The target was the bacterial endoribonuclease YbeY: MVIHHQYITLPYPEEKLLEIAEKIYRAEKISLRKKTNLILCSDYYIRKLNRQYRDIDKATDVLSFEIGDSDLMGEIYISLERAKVQAKRFGITYDDEIIRLFVHGMFHLQGYDHQDDKEREVMERKERKYIKL

The starting binder was a nanobody of 121 residues: QVQLVESGGGSVQAGGSLRLSCAASGVTFGILAMGWFRQAPGKQREFVAAIILSRGILYYADSVKGRFTITRDNAKNTMYLQMDSLKPEDTAVYYCNALQLRSSDSIKVYWGQGTQVTVSS

Here is the predicted structure of the unmutated complex.
Amino acid sequence: MVIHHQYITLPYPEEKLLEIAEKIYRAEKISLRKKTNLILCSDYYIRKLNRQYRDIDKATDVLSFEIGDSDLMGEIYISLERAKVQAKRFGITYDDEIIRLFVHGMFHLQGYDHQDDKEREVMERKERKYIKL
Amino acid sequence: QVQLVESGGGSVQAGGSLRLSCAASGVTFGILAMGWFRQAPGKQREFVAAIILSRGILYYADSVKGRFTITRDNAKNTMYLQMDSLKPEDTAVYYCNALQLRSSDSIKVYWGQGTQVTVSS
């Protein structure tokens, strides 16, 4: 996993994220050749992505680009500012919210989705193995 | 479950023109953007041009501005790249891609197999 920063200097739990990524790769039998790019960014940056690609002029917490290449699983964009706000709202730590969003993105990159109740239940069950509630 | 097929590649002399096509098939609902990338031997894949479908916004790499024109036929789910005033440095495999909205927080990226463009001096 490769971590990038776009217009943000907030702290994040790097060692824990790398550890969780390794656990997911092992448990889901993902080839170690497939990279995952994690982009930690601001509300401003992710709002621009939403506007540019989705014509939605709002910040979001996480956005995943599933690429499915032989060498690249995809990219996960997380707004650290949105994570900070949401952690307070949910009554969990800032680090635990970042981890929750990262795990969610990781399962999107594997093709999981939540378009109906059955898909959502499957995806959430997978996610719960790696996150605190 | 979007399949992208490029066509229209070939060999031309410098100063010539080619028109590439990228046909999208399968479940094409929710495509947000389509684009062209190219890769010359021993080089990294580089951006060429893109169209953002919601607003019809076009982007071009500086190296192709004024020479390349991207268009789209919405009814056929086909994007075109008109390449004029071709130069030897335009020689590459040209790939199209498409970005499809899967959910509120997930976009799937699809790539075509590529088409060869060769420009002789």

The site on YbeY took in a helix and loop from Asn50 to Ile56, a strand from Val62 to Glu66 with the loop after it, and a histidine-rich region around His104, His108 and His114. The nanobody's CDR3 lay along the strand, while CDR1 and CDR2 sat near target Tyr53 and Asp55. Numbering is sequential along each chain, with no antibody scheme applied. All structures and binding effects here were computed, and none was tested experimentally.

The first round combined Ser104Asn and Asp105Gly in CDR3. Binder Ser104 had a backbone hydrogen bond with target Arg54, while Asp105 paired with the backbone of target Ser64 and hydrogen-bonded to all three histidines. According to the prediction, the pair made the binder far worse at holding the target. No reliable pose emerged, plausibly because glycine had nothing to offer the histidines, although either substitution could have contributed.

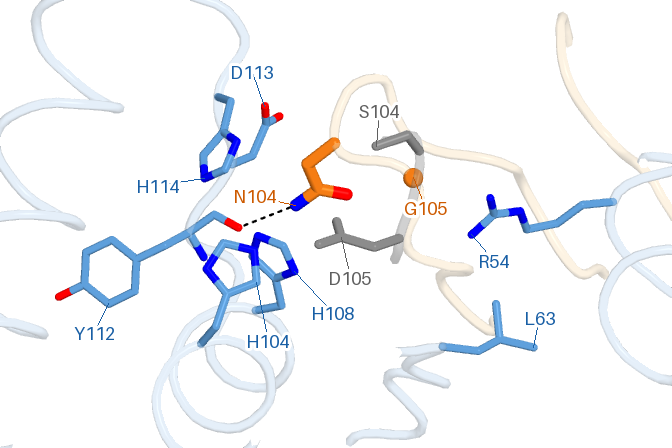
Ser104Asn and Asp105Gly near target Arg54, His104, His108 and His114, with old side chains gray, new ones orange and target residues blue. Throughout, dashed lines are the polar contacts of just the one model drawn; some don't hold up in repeat predictions, and the text doesn't count them.

Round two tried Val109Thr. The valine rested against target Phe65 and Ile67 and paired with the backbone of Glu66. The substitution was predicted to make the nanobody bind much more weakly, and its placement became uncertain. Threonine is nearly the same shape, so the likely cost was a hydroxyl in a hydrophobic contact.

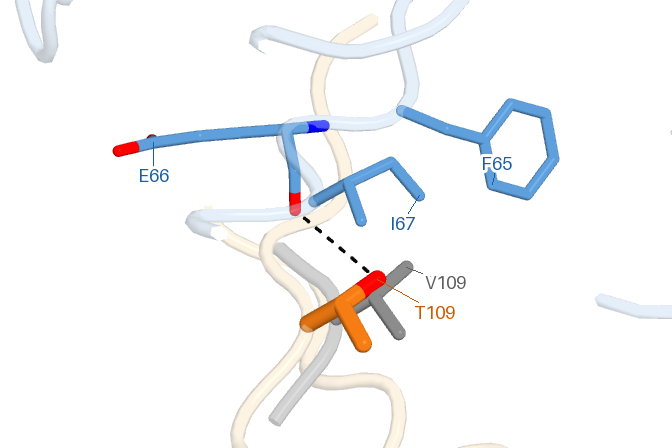
Val109Thr beside target Phe65, Glu66 and Ile67.

Next came Leu99Asn, at a CDR3 leucine that touched the rings of target Tyr53 and Phe65. Carrying it, the binder was expected to bind far worse than the working design, still the starting sequence. The complex could not be modelled with confidence; a short amide probably covered those rings poorly.

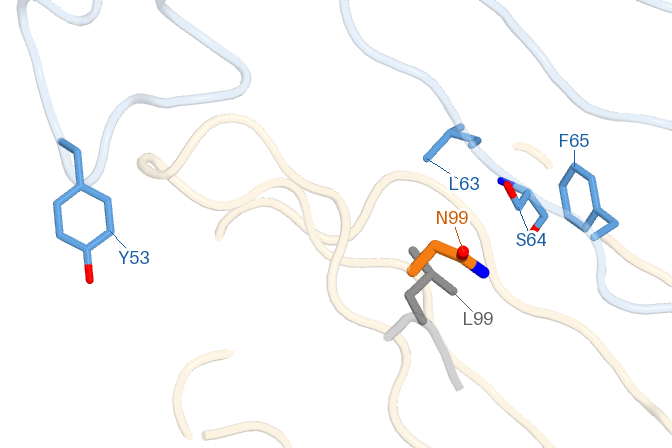
Leu99Asn near target Tyr53 and Phe65.

Round four replaced the same ring-facing leucine through Leu99Glu. The prediction had this binder holding the target less well, again without a dependable pose. The penalty was smaller than with asparagine, but both results suggested that this spot preferred a nonpolar side chain.

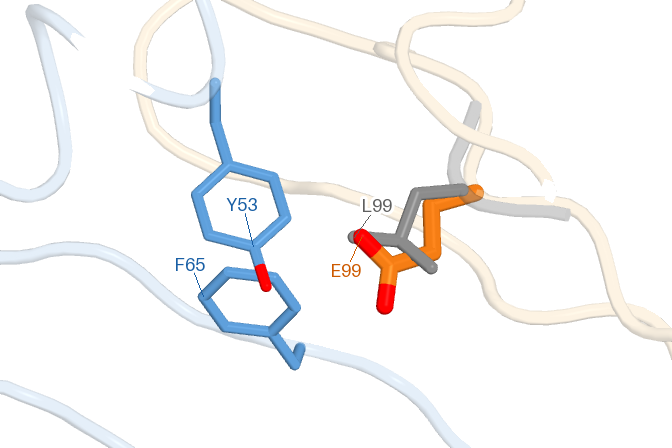
Leu99Glu with target Tyr53 and Phe65.

Round five moved to CDR2 with Ser54Gly and Arg55Ser. Both original residues leaned on target Asp55, and the arginine also lay near the like charge of target Arg51. Together the substitutions weakened computed binding. Neither new residue kept a steady contact, so any relief from repulsion was apparently outweighed by lost packing or a looser loop.

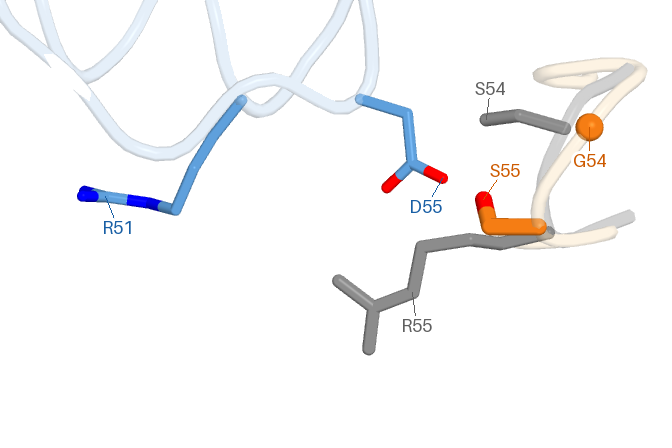
Ser54Gly and Arg55Ser near target Arg51 and Asp55.

Ser103Tyr, in round six, changed a CDR3 serine that hydrogen-bonded to target Asp113. With tyrosine there, the modelled binder bound far worse than the working design. It found no convincing pose, perhaps because the ring was too bulky to fit beside that target loop.

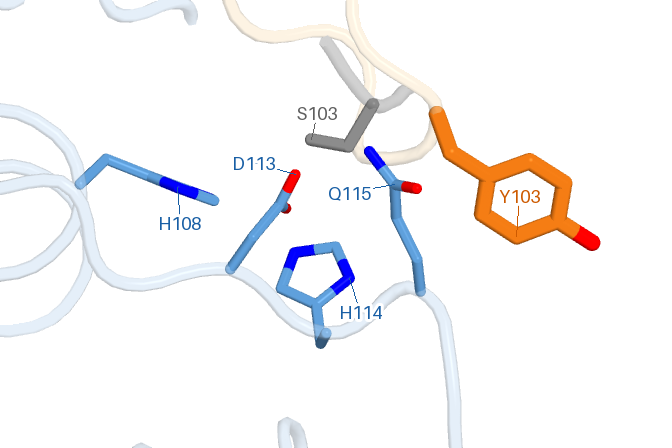
Ser103Tyr laid onto the earlier design's pose, near target Asp113, His114 and Gln115.

Round seven tested Tyr59Ser in CDR2, where the tyrosine only grazed target Gln52. By the prediction, the binder was about as good at holding the target as before. The serine made no lasting contact, and binder Ile107 lost its contact with target Arg54, so neither interaction seemed to matter much. The substitution was not kept.

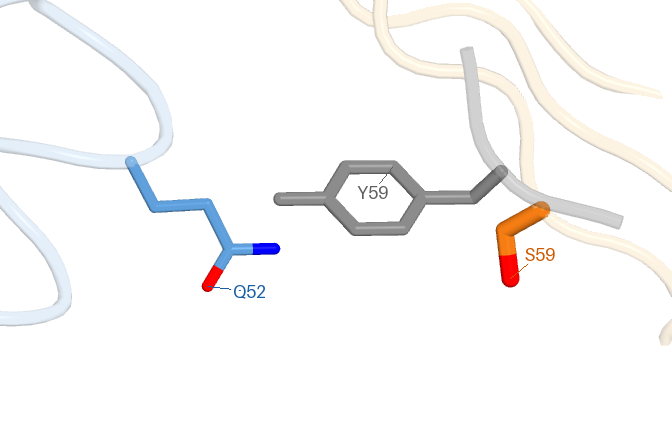
Tyr59Ser beside target Gln52.

Round eight introduced Leu101Asn, at a CDR3 leucine lying against target Arg54. This was predicted to make the nanobody bind better, and the variant became the working design. Asn101 hydrogen-bonded to that arginine, binder Ser103 gained a backbone hydrogen bond with it, and binder Arg102 formed a salt bridge with target Asp113. A hydrogen-bonding partner probably suited this polar patch better than leucine had.

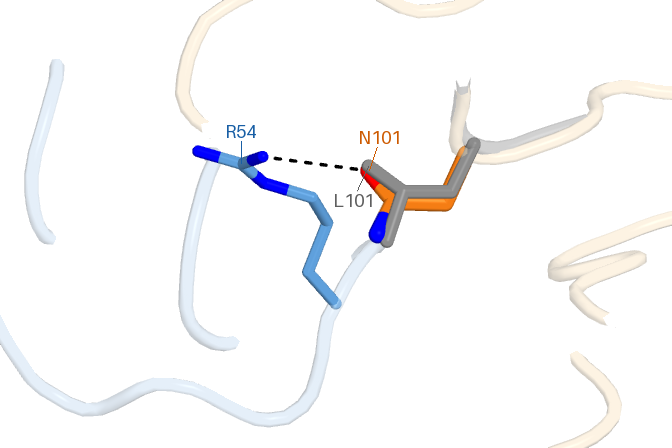
Leu101Asn beside target Arg54.

Round nine paired Asp105Leu with Ser106Val. The aspartate engaged the target's histidines and strand, and the serine touched target His108. Carrying both, the binder was expected to fall far short of the working design in affinity. No trustworthy pose remained. Leucine roughly matches aspartate in size but cannot hydrogen-bond to histidine, a likely cause, though the valine may have shared the blame.

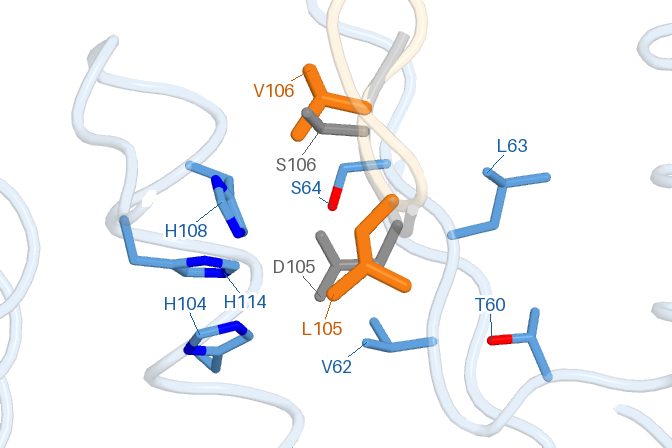
Asp105Leu and Ser106Val among target Val62, Ser64, His104, His108 and His114.

Round ten made Ser54Gln and Arg55Tyr in CDR2. In the working design the serine touched target Asp55 and the arginine formed a salt bridge with it. The pair left the binder with a poorer predicted hold on the target. Both new residues packed against that aspartate and hydrogen-bonded to it, but these neutral contacts may not have repaid the loss of the charge pair.

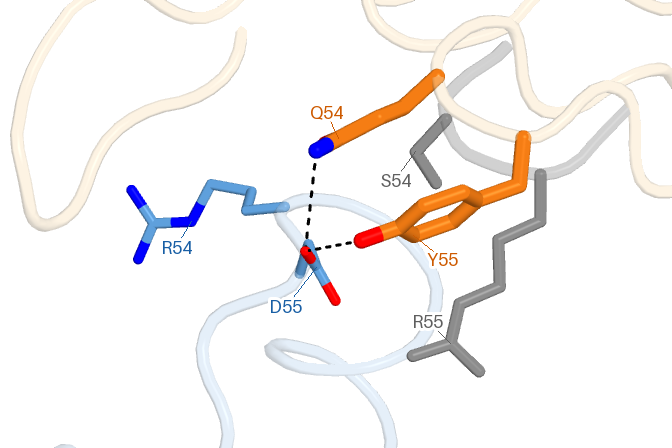
Ser54Gln and Arg55Tyr near target Arg54 and Asp55.

Ile107His followed in round eleven. This CDR3 isoleucine nestled against target Arg54, Leu63 and Phe65, and its backbone paired with target Ser64 and Glu66. The substitution made computed binding much weaker, and the nanobody could not be placed reliably. A flat, polar ring presumably fitted badly here and may have disturbed the strand pairing.

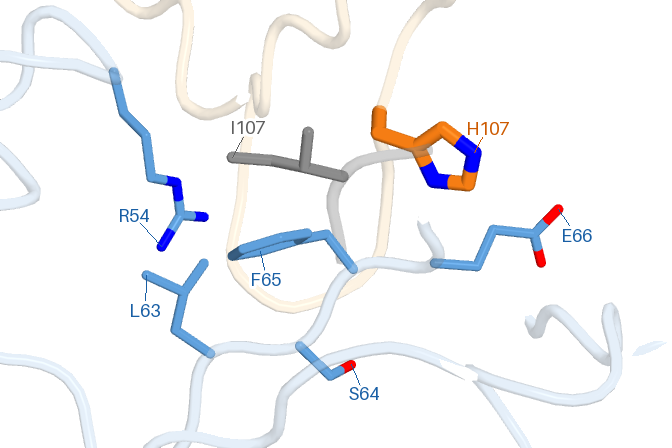
Ile107His against target Arg54 and the strand from Leu63 to Glu66.

Round twelve combined Ile52Leu in CDR2 with Ser106Tyr in CDR3. The isoleucine had touched target Tyr53, and the serine target His108. With both substitutions, the binder was predicted to bind better than the working design, and it took over that role. Leu52 now lay against target Gln52, while Tyr106 packed against target His108 and Asp113 and hydrogen-bonded to Glu66. The binder's framework residue Trp111 gained a hydrogen bond to the backbone of target Ile67, although binder Arg102 lost its salt bridges. The tyrosine's reach from the histidine region to the strand seemed the likelier explanation, but it was not tested alone.

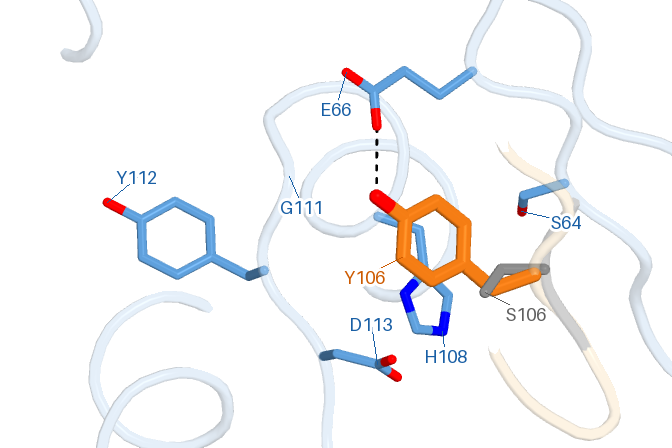
Ser106Tyr among target Glu66, His108 and Asp113.

Round thirteen brought Ala33Arg in CDR1 together with the reversion Tyr106Ser. The alanine had no steady contact by then, whereas the tyrosine spanned target Glu66, His108 and Asp113. According to the prediction, the binder became far worse at holding the target. Arg33 reached target Tyr53 and the backbone of Gln52, but Ser106 kept only the histidine contact, and binder Trp111 lost its hydrogen bond. That fitted an important role for the tyrosine without excluding a cost from the arginine.

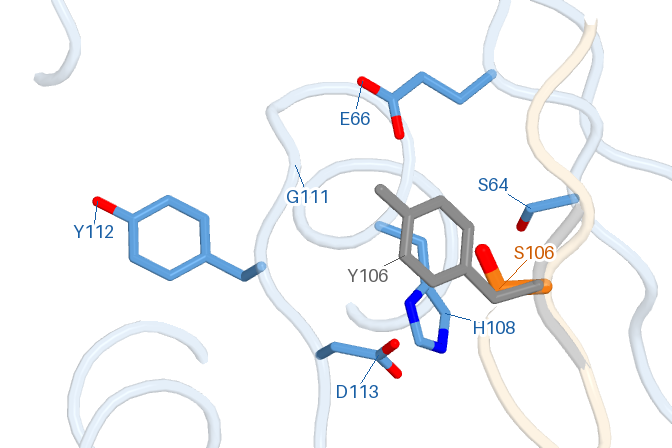
Tyr106Ser near target Glu66, His108 and Asp113.

In round fourteen, Asn101Lys and Tyr106Asn replaced residues that hydrogen-bonded to target Arg54 and Glu66, respectively. The computed effect was a large drop in binding. Lys101 found no stable partner, and Asn106 touched target His108 and bonded to Ser64, while the bond from binder Trp111 disappeared again. Lysine may have been repelled by the target arginine, and asparagine probably lacked the tyrosine's reach.

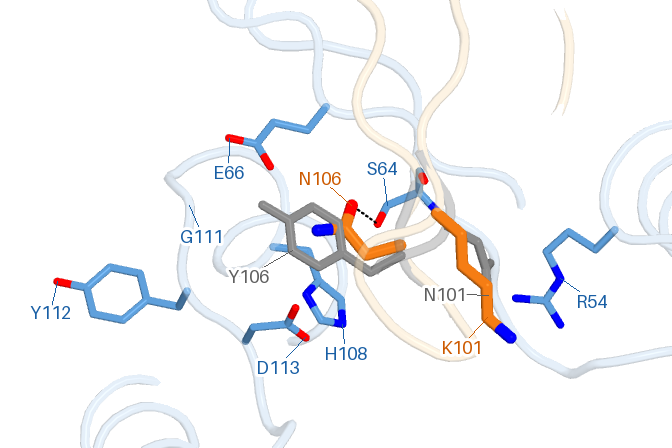
Asn101Lys and Tyr106Asn with target Arg54, Ser64, Glu66 and His108.

Round fifteen applied Asp105Gly and Tyr106Ser to the neighboring binder residues that met at target His108. So altered, the binder was expected to bind far worse than the working design. Gly105 still paired with the backbone of target Ser64, Ser106 hydrogen-bonded to target His108, and binder Arg102 recovered its salt bridges. These apparently could not make up for losing both the carboxylate and the ring.

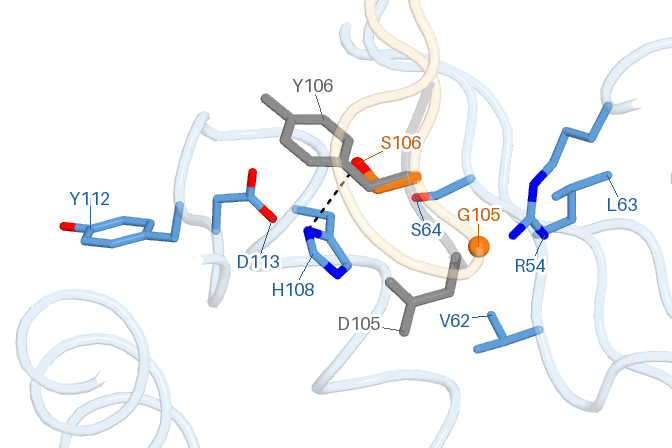
Asp105Gly and Tyr106Ser near target Val62, Ser64, His108 and Asp113.

Round sixteen tried Tyr106Leu and Ile107Val, where the tyrosine bonded to target Glu66 and the isoleucine touched target Arg54, Leu63 and Phe65. The predicted grip on the target was much poorer. Leu106 lay against target Ser64 and His108 but missed Glu66 and Asp113, and Val107 kept the backbone pairing but no longer reached target Leu63. Hydrophobic character alone seemed insufficient when both side chains shrank.

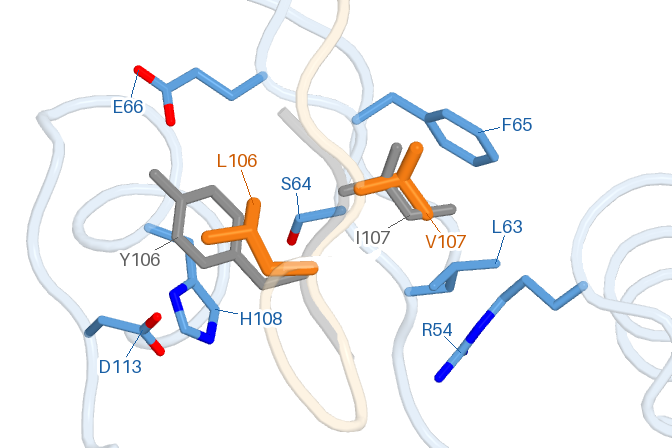
Tyr106Leu and Ile107Val beside target Leu63, Phe65, Glu66 and His108.

Round seventeen combined Ser103Leu and Ser104Thr. Both serines had backbone hydrogen bonds with target Arg54, and Ser103 also bonded to target Asp113. The pair was predicted to make the nanobody bind far worse. Thr104 picked up target Asp113 and His114, but Leu103 had no consistent contact, and binder Asn101 lost its bond to target Arg54. As with tyrosine earlier, position 103 may have missed having a compact polar group.

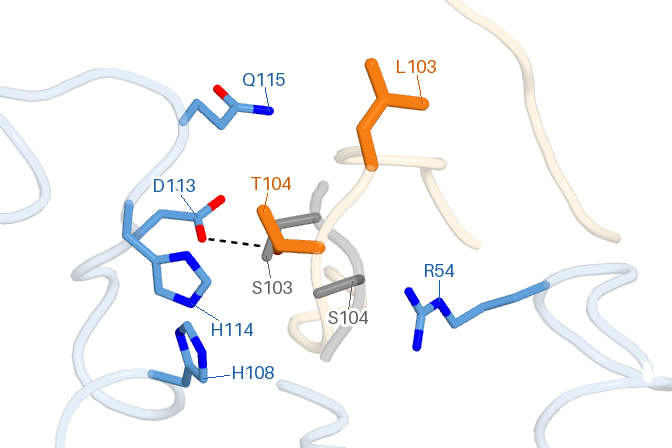
Ser103Leu and Ser104Thr near target Arg54, Asp113 and His114.

Round eighteen made Asn101Arg and Ser103Asn. Both old residues bonded with target Arg54, and the serine with target Asp113 as well. Carrying the pair, the modelled binder bound better than the working design, and both substitutions were kept. Arg101 formed a salt bridge with target Asp55, hydrogen-bonded to Asn50 and lay against Ile56, while Asn103 bonded to target Asp113 and His114. Several contacts with target Arg54 were lost in exchange. Since lysine had found no partner at 101, arginine's reach and hydrogen bonding probably mattered more than charge alone, though each came with a different second substitution.

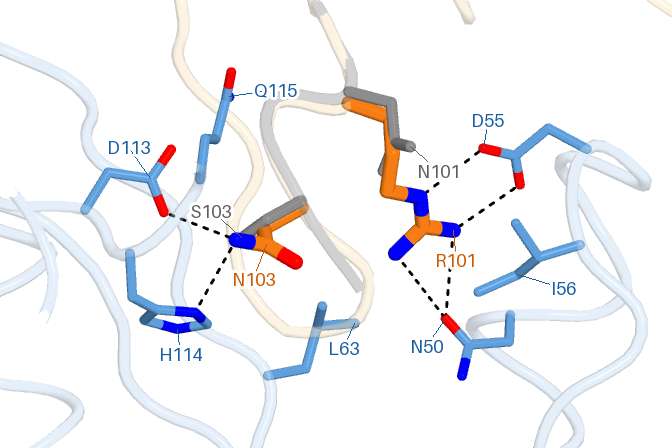
Asn101Arg and Ser103Asn among target Asn50, Asp55, Ile56, Asp113 and His114.

That variant was the best overall, with a confidently modelled interface and far better predicted binding than the start. It carried Ile52Leu, Leu101Arg, Ser103Asn and Ser106Tyr: QVQLVESGGGSVQAGGSLRLSCAASGVTFGILAMGWFRQAPGKQREFVAAILLSRGILYYADSVKGRFTITRDNAKNTMYLQMDSLKPEDTAVYYCNALQRRNSDYIKVYWGQGTQVTVSS

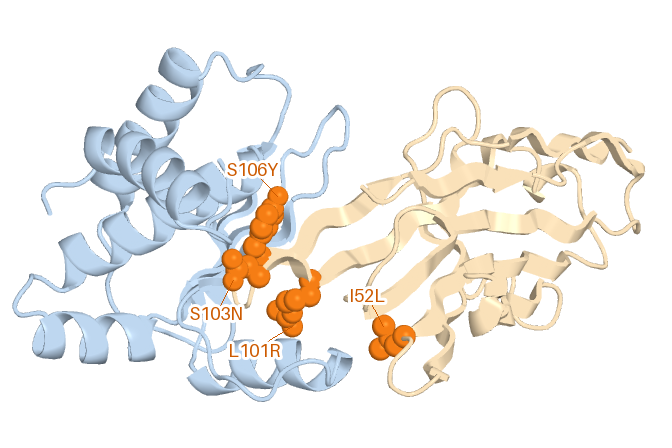
The whole final complex, with the target pale blue, the binder pale orange and side chains that differ from the start as orange spheres.

Taken together, the predictions favored a CDR3 that paired backbone to backbone with target Ser64 and Glu66 and covered target Tyr53, Leu63, Phe65 and Ile67 with nonpolar side chains. Binder Leu99, Ile107 and Val109 supplied that cover, and a single polar replacement at any of them weakened predicted binding. Facing the target histidines, the preferred binder residues were aspartate at 105 and tyrosine at 106. Every variant that gave up either fared far worse, although neither position was changed alone.

Around that core, the models favored a hydrogen-bonding residue at binder position 101, either asparagine toward target Arg54 or arginine toward target Asn50 and Asp55, and a compact polar one at 103 for target Asp113 and His114. In CDR2 they preferred Ser54 and Arg55 to the pairs tried, accepted leucine at 52 and were indifferent to serine at 59. The changes to avoid appeared to be polar groups on the hydrophobic patch, bulky side chains at 103, and loss of the carboxylate at 105 or the ring at 106, even when new contacts formed elsewhere.